# Fitting an antibody Fv to a bacterial helix-turn-helix protein

The surface this antibody covers joins two short helical stretches, their neighbouring loops and part of a strand on a bacterial helix-turn-helix domain-containing protein. It mixes exposed aromatic rings with polar and charged side chains.

Target sequence: MTEHTQNTIQTKKALTVNEASEYTGIGRNNLRKLITWQKIPVIRIGNKILIRSEVLDQFLKKNEGHNLKNKYEVIAV

Starting Fv: VH: EVQLVQSGPELKKPGASVKVSCKASGYTFTTYEINWVRQAPGQGLEWMGWISTEFGITTYADDFKGRFVFSLDTSVSTAYLQISSLKAEDTAVYYCERHNNVVNWGQGTLVTVSS VL: DIQVTQSPSSLSASVGDRVTITCITSTDIDSLLNWYQQKPGKVPKLLISGKNTLQPGVPSRFSGSGSGTDFTLTISSLQPEDVATYYCLQLKGDTATFGQGTKVEIK

Backbone model:
């Protein structure tokens, strides 16, 4: 198991929900809702959820100016 | 071509249960949520709630918390609405609707509840 | 749930008339309001999303406006094919609420 640093998180291709929260600044609960609302595609490994950093970058870009608390305002990627 | 095909009309007695199906085709079923909408004869549209097709997580409008249950069988790309303890006022057309970036409606399923 | 009051419940107008339909919501909905048309015996059709974005294939005589809690659908020149019931749908948060509907008929 490699040790995690801030730089390691920033360079990872696939992030856990906690790591994606740190990466994006979106709170963990809101991020889980966005995933449940099927706005952010995920990779599942059993019960584990991973999100590609490229997907998160695209998501943030597409949703500039949008309130991520409003399900029907959020643009899915 | 995206299609949502619903099960046929149902005639039920009060106290019975019914399960309406909504089979999706023309897209990857687990990428888009399914909403349910009710319309009683001669009445307006009522939004009932939605189900996440990837996770099975549900949200119900206040008036539909209780006897109304959304479920899925992803192996056959099908969403279900189950209504228990049927009442006469449940007589309505029930629509499924795919809602994510684009909107598609099923054709509706008439459920008639009468003694 | 956010309440939506739609008015009028019905109206009758002549071909060519300007028609307006109003929805008032119980709280500010961030302009997250759609308009639907339902012709007799048909499934609902989305006309306008986000209060004022006209959907592809919808005639330009349909327009939406409003903000906060007050929203309006306008048909600038009523045509015979516009006979239908119209619904607004508020979409704030992760739930939604339809207005009661407005039945539009030709005199």
């Amino acid at each position: 198991m490699t040790e995690h640093t801030q730089n390691t998180i920033q360079t990872k291709k696939a992030l856990t929900v906690n790591e994606a929260s740190e990466y994006t600044g979106i709170g963990r609960n809101n991020l889980r809702k966005l995933i449940t609302w099927q706005k952010i595609p995920v990779i599942r490994i059993g019960n584990k959820i991973l999100i590609r950093s490229e997907v998160l970058d695209q998501f943030l870009k597409k949703n500039e100016g949008h309130n991520l608390k409003n399900k029907y305002e959020v643009i899915a990627v | 071509e995206v299609q949502l095909v619903q099960s046929g009309p149902e005639l039920k007695k009060p106290g019975a249960s019914v399960k309406v199906s909504c089979k999706a085709s023309g897209y990857t079923f687990t990428t888009y949520e399914i909403n349910w909408v009710r319309q009683a004869p001669g009445q307006g549209l009522e939004w009932m709630g939605w189900i996440s097709t990837e996770f099975g997580i549900t949200t119900y409008a206040d008036d539909f918390k209780g006897r109304f249950v959304f479920s899925l069988d992803t192996s056959v790309s099908t969403a279900y609405l189950q209504i228990s303890s049927l009442k006469a006022e449940d007589t309505a057309v029930y629509y499924c609707e795919r809602h994510n970036n684009v909107v598609n409606w099923g054709q509706g399923t008439l459920v008639t509840v009468s003694s | 749930d956010i309440q939506v009051t739609q008015s009028p419940s019905s109206l009758s107008a002549s071909v060519g008339d300007r028609v307006t339909i109003t929805c008032i919501t119980s709280t500010d909905i961030d302009s997250l309001l759609n308009w639907y048309q339902q012709k007799p015996g048909k499934v609902p059709k989305l006309l306008i999303s986000g209060k004022n974005t006209l959907q592809p294939g919808v005639p330009s005589r349909f327009s939406g406006s409003g903000s906060g809690t007050d929203f309006t659908l306008t048909i600038s020149s009523l045509q015979p094919e516009d006979v239908a019931t119209y619904y607004c749908l508020q979409l704030k948060g992760d739930t939604a609420t339809f207005g009661q509907g407005t039945k539009v008929e030709i005199k």

Numbering runs sequentially along each chain. The heavy chain reaches the target's helical Ile35 to Trp37, loop residues Gln38 and Lys39, and Arg44 on the strand. The light chain lies mainly over the target's Asn70 and helical Lys71 to Glu73. All structures and outcomes here are computed, and none has been checked by experiment. Each variant is built on, and compared with, the best design so far, the incumbent.

## Variant 1: heavy-chain S52N and N101G

With S52N in CDR-H2 and N101G in CDR-H3, predicted binding is essentially unchanged. Asn52 keeps the serine's hydrogen bond to the backbone of target Thr36 and also rests against Gln38. Glycine gives up the faint contact Asn101 had with target Ile75 and Ala76. The starting design remains the incumbent.

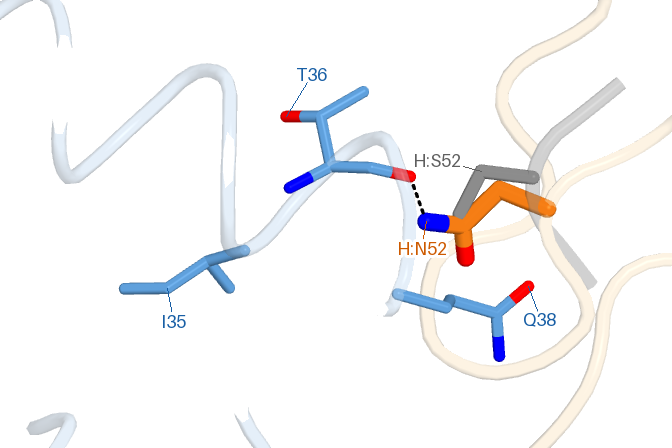
Heavy-chain S52N beside target Ile35, Thr36 and Gln38, with the old side chain gray, the new one orange and the target's residues blue. Dashes in these pictures mark polar contacts in a single prediction; only those that persist from model to model count as bonds in the text.

## Variant 2: heavy-chain S52N

On its own, S52N ranks higher and is carried forward. The longer amide again holds the Thr36 backbone while reaching target Gln38, which probably outweighs heavy-chain Phe55 slipping off target Ile35 and Thr36. By comparison, N101G appears to have cancelled this benefit in variant 1.

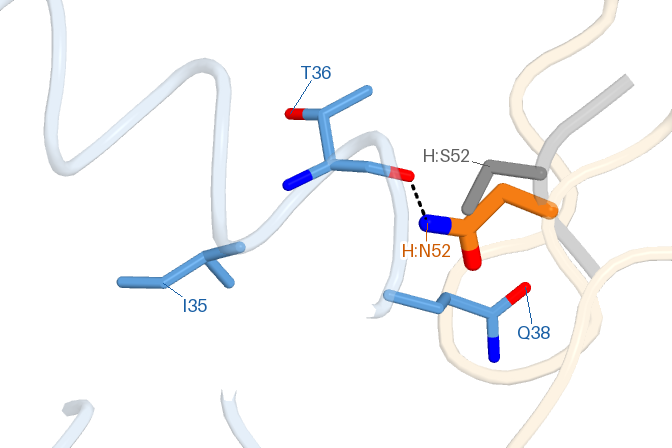
Heavy-chain S52N with target Ile35, Thr36 and Gln38.

## Variant 3: heavy-chain I51M and I57T

Predicted affinity falls with these two CDR-H2 mutations, and the incumbent stays. Position 51 only grazes target Gln38 either way, but Ile57 lies against target Thr36, a contact the smaller, more polar threonine cannot hold. Light-chain Asp30 and Asp94 also lose their contacts, so the cost may extend beyond that small hydrophobic patch.

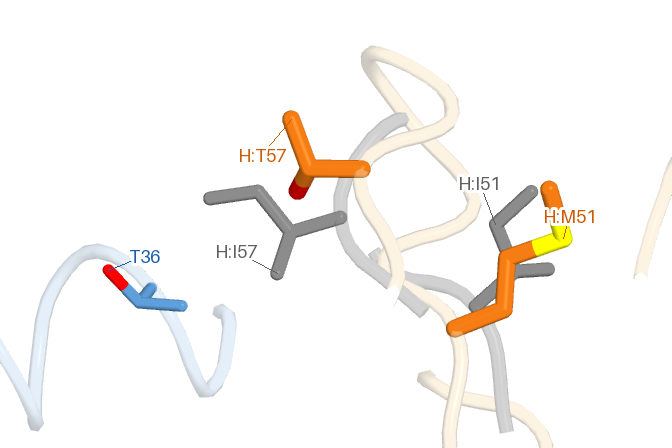
Heavy-chain I57T and I51M with target Thr36.

## Variant 4: heavy-chain N101Y and light-chain D94E

Pairing N101Y in CDR-H3 with D94E in CDR-L3 gives a predicted loss, so neither is kept. In the incumbent, Asn101 hydrogen-bonds to the backbone of target Ala76, whereas tyrosine finds no lasting partner. Glu94 retains the aspartate's packing against target Trp37 and Lys71 and adds a hydrogen bond to Trp37. That makes the tyrosine the likelier liability.

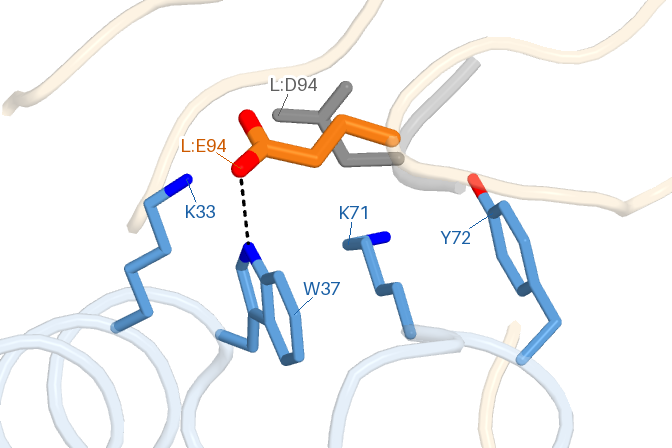
Light-chain D94E with target Lys33, Trp37, Lys71 and Tyr72.

## Variant 5: heavy-chain F55M

F55M in CDR-H2 leaves predicted binding about level, and phenylalanine stays. The ring lies against target Arg44 and Ile49, while methionine keeps only Arg44. A flexible hydrophobic side chain seems to serve about as well as an aromatic one here.

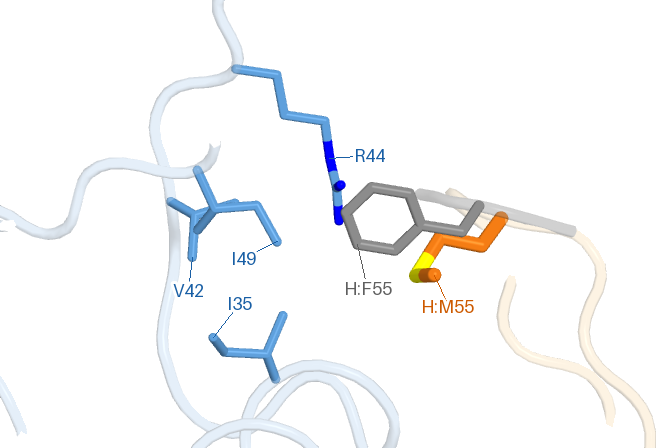
Heavy-chain F55M with target Ile35, Val42, Arg44 and Ile49.

## Variant 6: heavy-chain N52D and light-chain D94E

The variant carrying N52D in CDR-H2 and D94E in CDR-L3 ranks far lower and is dropped. No reliable binding arrangement emerges, so there are no new contacts to read. Since D94E still gave a defined interface in variant 4, suspicion falls on Asp52. It resembles asparagine in shape but cannot donate a side-chain hydrogen bond, and it would press a charge against the target's Thr36 backbone.

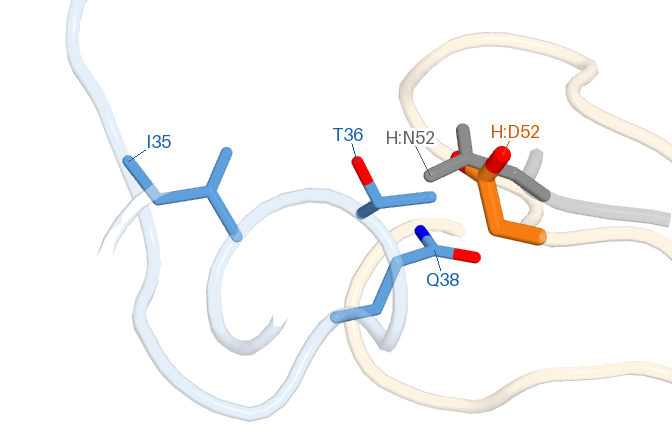
Heavy-chain N52D, laid onto the earlier design's pose, with target Ile35, Thr36 and Gln38.

## Variant 7: heavy-chain H99Y and light-chain L32R

Predicted binding is reduced by H99Y in CDR-H3 together with L32R in CDR-L1, and both are discarded. Tyr99 sits against target Tyr72, as histidine does. Arg32 stays on target Glu73, without a salt bridge, and trades the leucine's Asn70 contact for a hydrogen bond to the Tyr72 backbone. Light-chain Asp94 leaves target Lys71. These exchanges do not clearly explain the result.

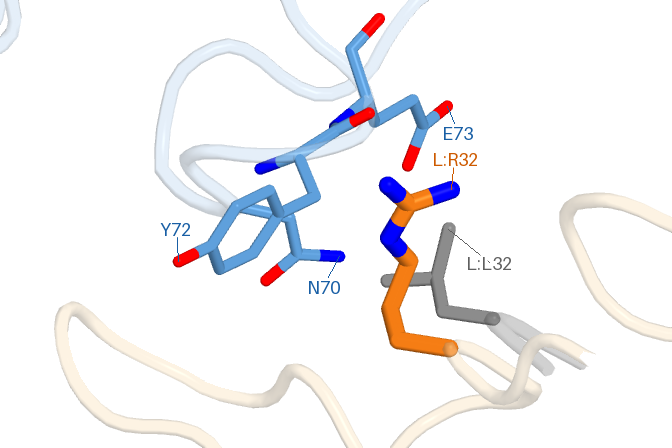
Light-chain L32R with target Asn70, Tyr72 and Glu73.

## Variant 8: heavy-chain N52Q and light-chain L32Y

N52Q in CDR-H2 with L32Y in CDR-L1 ranks below the incumbent, which stands. Glutamine reproduces the asparagine's contacts with target Thr36 and Gln38, while Tyr32 keeps Glu73 but loses Asn70. Heavy-chain Trp50 also parts from target Thr36, and light-chain Asp30 from Asn70. Either larger side chain could be nudging its neighbours out of place.

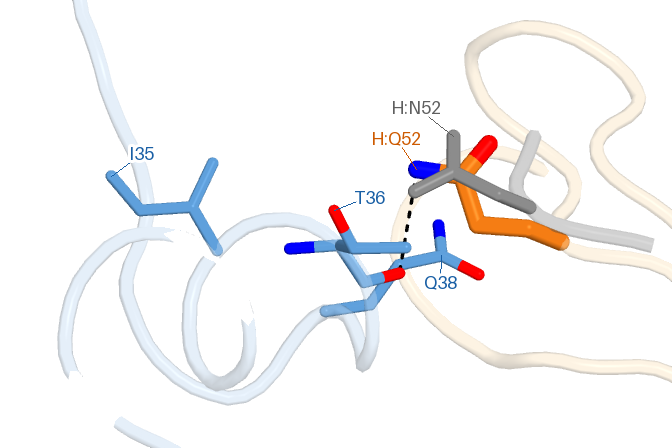
Heavy-chain N52Q with target Ile35, Thr36 and Gln38.

## Variant 9: heavy-chain T31R and light-chain T95I

Predicted affinity rises with T31R in CDR-H1 and T95I in CDR-L3, and both enter the incumbent. Thr31 merely brushes target Gln38, but arginine is long enough to lie along Pro41 and hydrogen-bond to the backbone of Val77, the last residue of the target sequence. Ile95 makes no persistent contact, where threonine just reached target Tyr72. The arginine is the more plausible contributor, though the two changes arrive together.

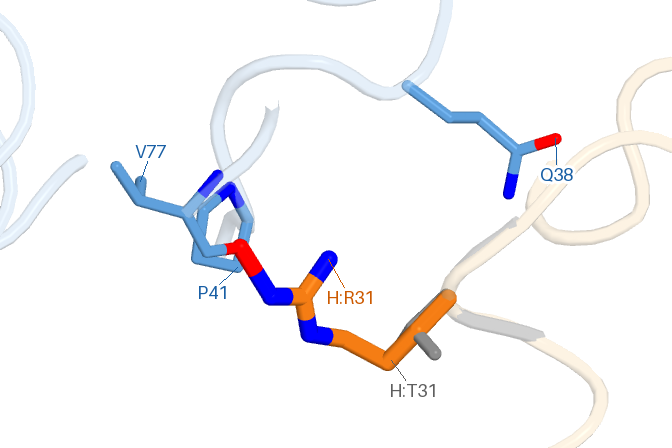
Heavy-chain T31R with target Gln38, Pro41 and Val77.

## Variant 10: heavy-chain R31W

Changing the same CDR-H1 position by R31W brings a predicted loss, so arginine stays. Tryptophan still covers target Pro41 but makes no hydrogen bond to Val77. Bulk against the proline is apparently not enough without the arginine's far-reaching polar tip.

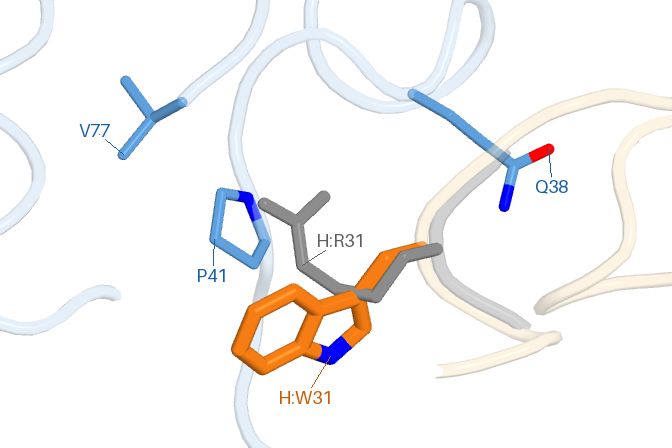
Heavy-chain R31W with target Gln38, Pro41 and Val77.

## Variant 11: heavy-chain R31S and E54L

R31S in CDR-H1 combined with E54L in CDR-H2 ranks lower and is set aside. Serine is too short for target Pro41 and Val77 and only skims Gln38. Leu54 keeps the backbone hydrogen bond to target Arg44 but replaces the glutamate's salt bridge with simple packing. Either loss could account for the outcome.

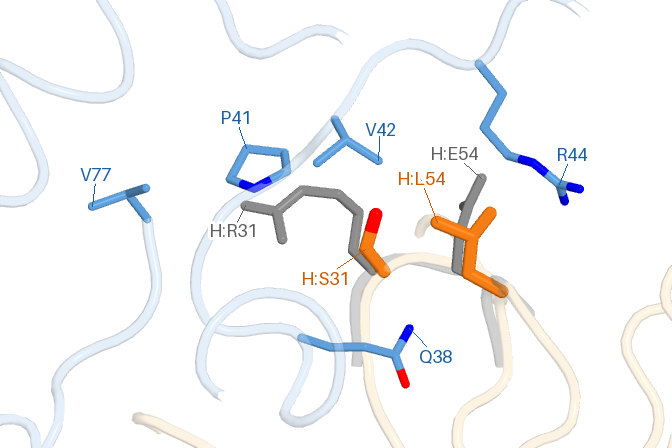
Heavy-chain E54L and R31S with target Gln38, Pro41, Val42, Arg44 and Val77.

## Variant 12: heavy-chain N35F and I51T

With N35F in CDR-H1 and I51T in CDR-H2, predicted affinity falls sharply, and the incumbent holds. Phe35 packs against target Tyr72, which the asparagine by now scarcely reaches, and position 51 remains marginal. However, heavy-chain Trp50 loses target Thr36 and Trp37, and Phe55 loses Val42. The added ring may crowd Trp50, or Thr51 may support the loop less well.

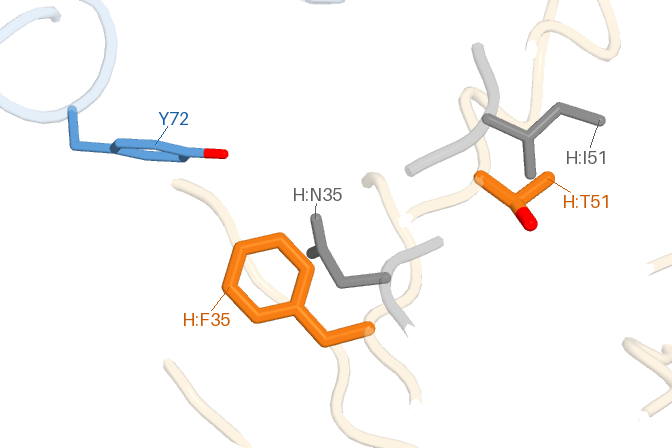
Heavy-chain N35F and I51T with target Tyr72.

## Variant 13: light-chain L33V and D94E

Predicted binding is improved by L33V in CDR-L1 with D94E in CDR-L3, and this becomes the incumbent. Light-chain position 33 has no stable target contact before or after. Asp94 at this stage packs only against target Lys71, whereas glutamate, one methylene longer, also packs against and hydrogen-bonds to Trp37 and forms a salt bridge with Lys33. Around target Tyr72, light-chain Leu32 gains packing and Ile95 a backbone hydrogen bond, while heavy-chain His99 lets go.

The glutamate's reach is an attractive explanation, and the losses in variants 4 and 6 may reflect its partner mutations. It is never tested alone, however, and Val33 could help indirectly.

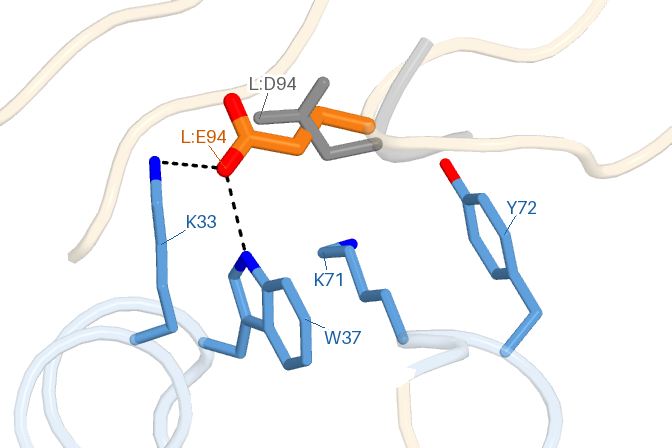
Light-chain D94E with target Lys33, Trp37, Lys71 and Tyr72.

## Variant 14: heavy-chain R31S

As a single CDR-H1 mutation, R31S reduces predicted binding and is not kept. The contacts with target Pro41 and Val77 vanish, and light-chain Ile95 loses its bond to Tyr72. Together with the tryptophan result, this suggests that position 31 needs both length and a well-placed hydrogen-bond donor.

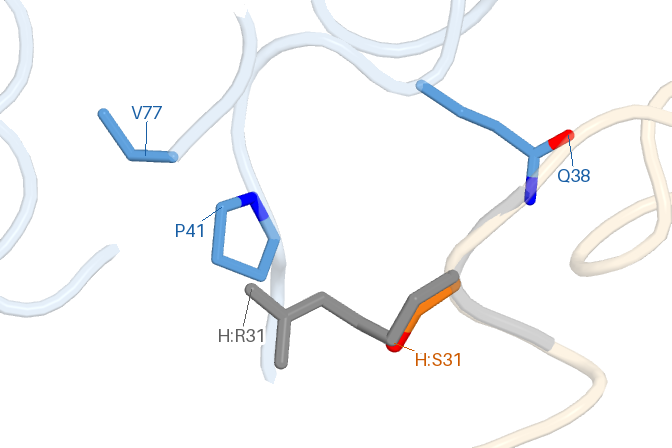
Heavy-chain R31S with target Gln38, Pro41 and Val77.

## Variant 15: heavy-chain E54W and light-chain L91Y

E54W in CDR-H2 and L91Y in CDR-L3 produce a predicted loss, leaving the incumbent in place. Glu54 holds target Arg44 by a salt bridge, packing and a backbone hydrogen bond, and tryptophan exchanges all three for contact with Val42. Tyr91 meets target Tyr72 as leucine does, though light-chain Ile95 loses its bond there. Releasing Arg44 is the most evident cost, but it is not isolated.

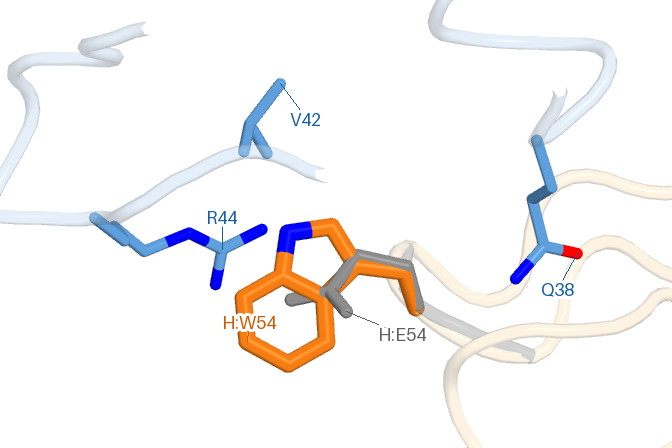
Heavy-chain E54W with target Gln38, Val42 and Arg44.

## Variant 16: heavy-chain T53Y and light-chain I95R

T53Y in CDR-H2 plus I95R in CDR-L3 ranks far below the incumbent and is rejected. Thr53 hydrogen-bonds to target Gln38 through both backbone and side chain, while tyrosine hardly reaches it. Heavy-chain Glu33 and Asn100 lose their Gln38 bonds too, although Glu54 picks one up, and Trp50 leaves target Trp37. Arg95 lacks the backbone bond to target Tyr72. A large ring probably disrupts the close polar network around Gln38, though the arginine may share the blame.

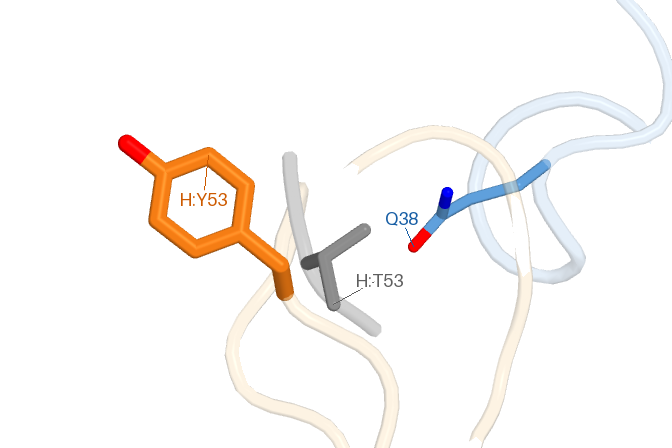
Heavy-chain T53Y with target Gln38.

## Variant 17: light-chain K51N and I95F

Predicted binding is much the same with K51N in CDR-L2 and I95F in CDR-L3, so the incumbent is retained. Asn51 gives up the lysine's salt bridge and packing with target Glu73. Phe95 preserves the hydrogen bond to target Tyr72, which uses the binder's backbone. Either that salt bridge matters little or the phenylalanine compensates for it.

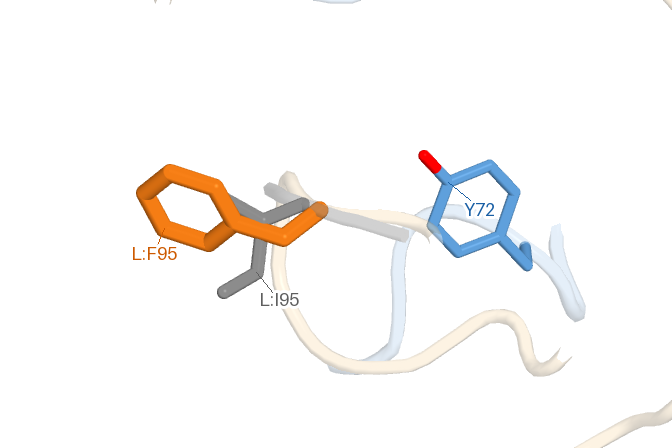
Light-chain I95F with target Tyr72.

## What the target wants from a binder

The best design overall is variant 13, carrying heavy-chain T31R and S52N and light-chain L33V, D94E and T95I. It ranks far higher than the start, and its interface is predicted with confidence.

Final Fv: VH: EVQLVQSGPELKKPGASVKVSCKASGYTFTRYEINWVRQAPGQGLEWMGWINTEFGITTYADDFKGRFVFSLDTSVSTAYLQISSLKAEDTAVYYCERHNNVVNWGQGTLVTVSS VL: DIQVTQSPSSLSASVGDRVTITCITSTDIDSLVNWYQQKPGKVPKLLISGKNTLQPGVPSRFSGSGSGTDFTLTISSLQPEDVATYYCLQLKGEIATFGQGTKVEIK

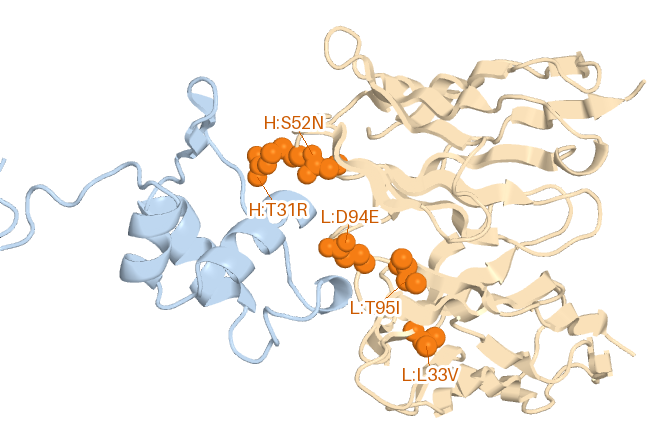
The final complex, with the target pale blue, the binder pale orange and side chains that differ from the start as orange spheres.

The predictions favor compact, neutral polar side chains around the target's Thr36 and Gln38, supplied by heavy-chain Asn52 and Thr53, with Asn100 and Asn101 bonding to the target's Gln38, Lys39 and Ala76. They favor a long donor, heavy-chain Arg31, that crosses Pro41 to reach the Val77 backbone. Positions 31 and 52 have the firmest evidence, because each is tested singly.

The modelled interface pairs the target's basic residues with glutamates: heavy-chain Glu54 with Arg44, heavy-chain Glu33 with Lys71, and light-chain Glu94 with Lys33. Hydrophobic cover comes from heavy-chain Trp50 on Trp37, Ile57 on Thr36 and Phe55 along Arg44, where methionine does about as well, and from light-chain Leu32 and Leu91 on Tyr72.

The predictions argue against tryptophan or serine at heavy-chain 31. Less certainly, since the evidence comes from paired mutations, they disfavor a charge at heavy-chain 52, large rings at heavy-chain 35, 53 and 101, loss of the acid at heavy-chain 54, and larger residues at light-chain 32. Extra bulk appears to help only where it reaches a new partner and leaves the existing hydrogen bonds intact.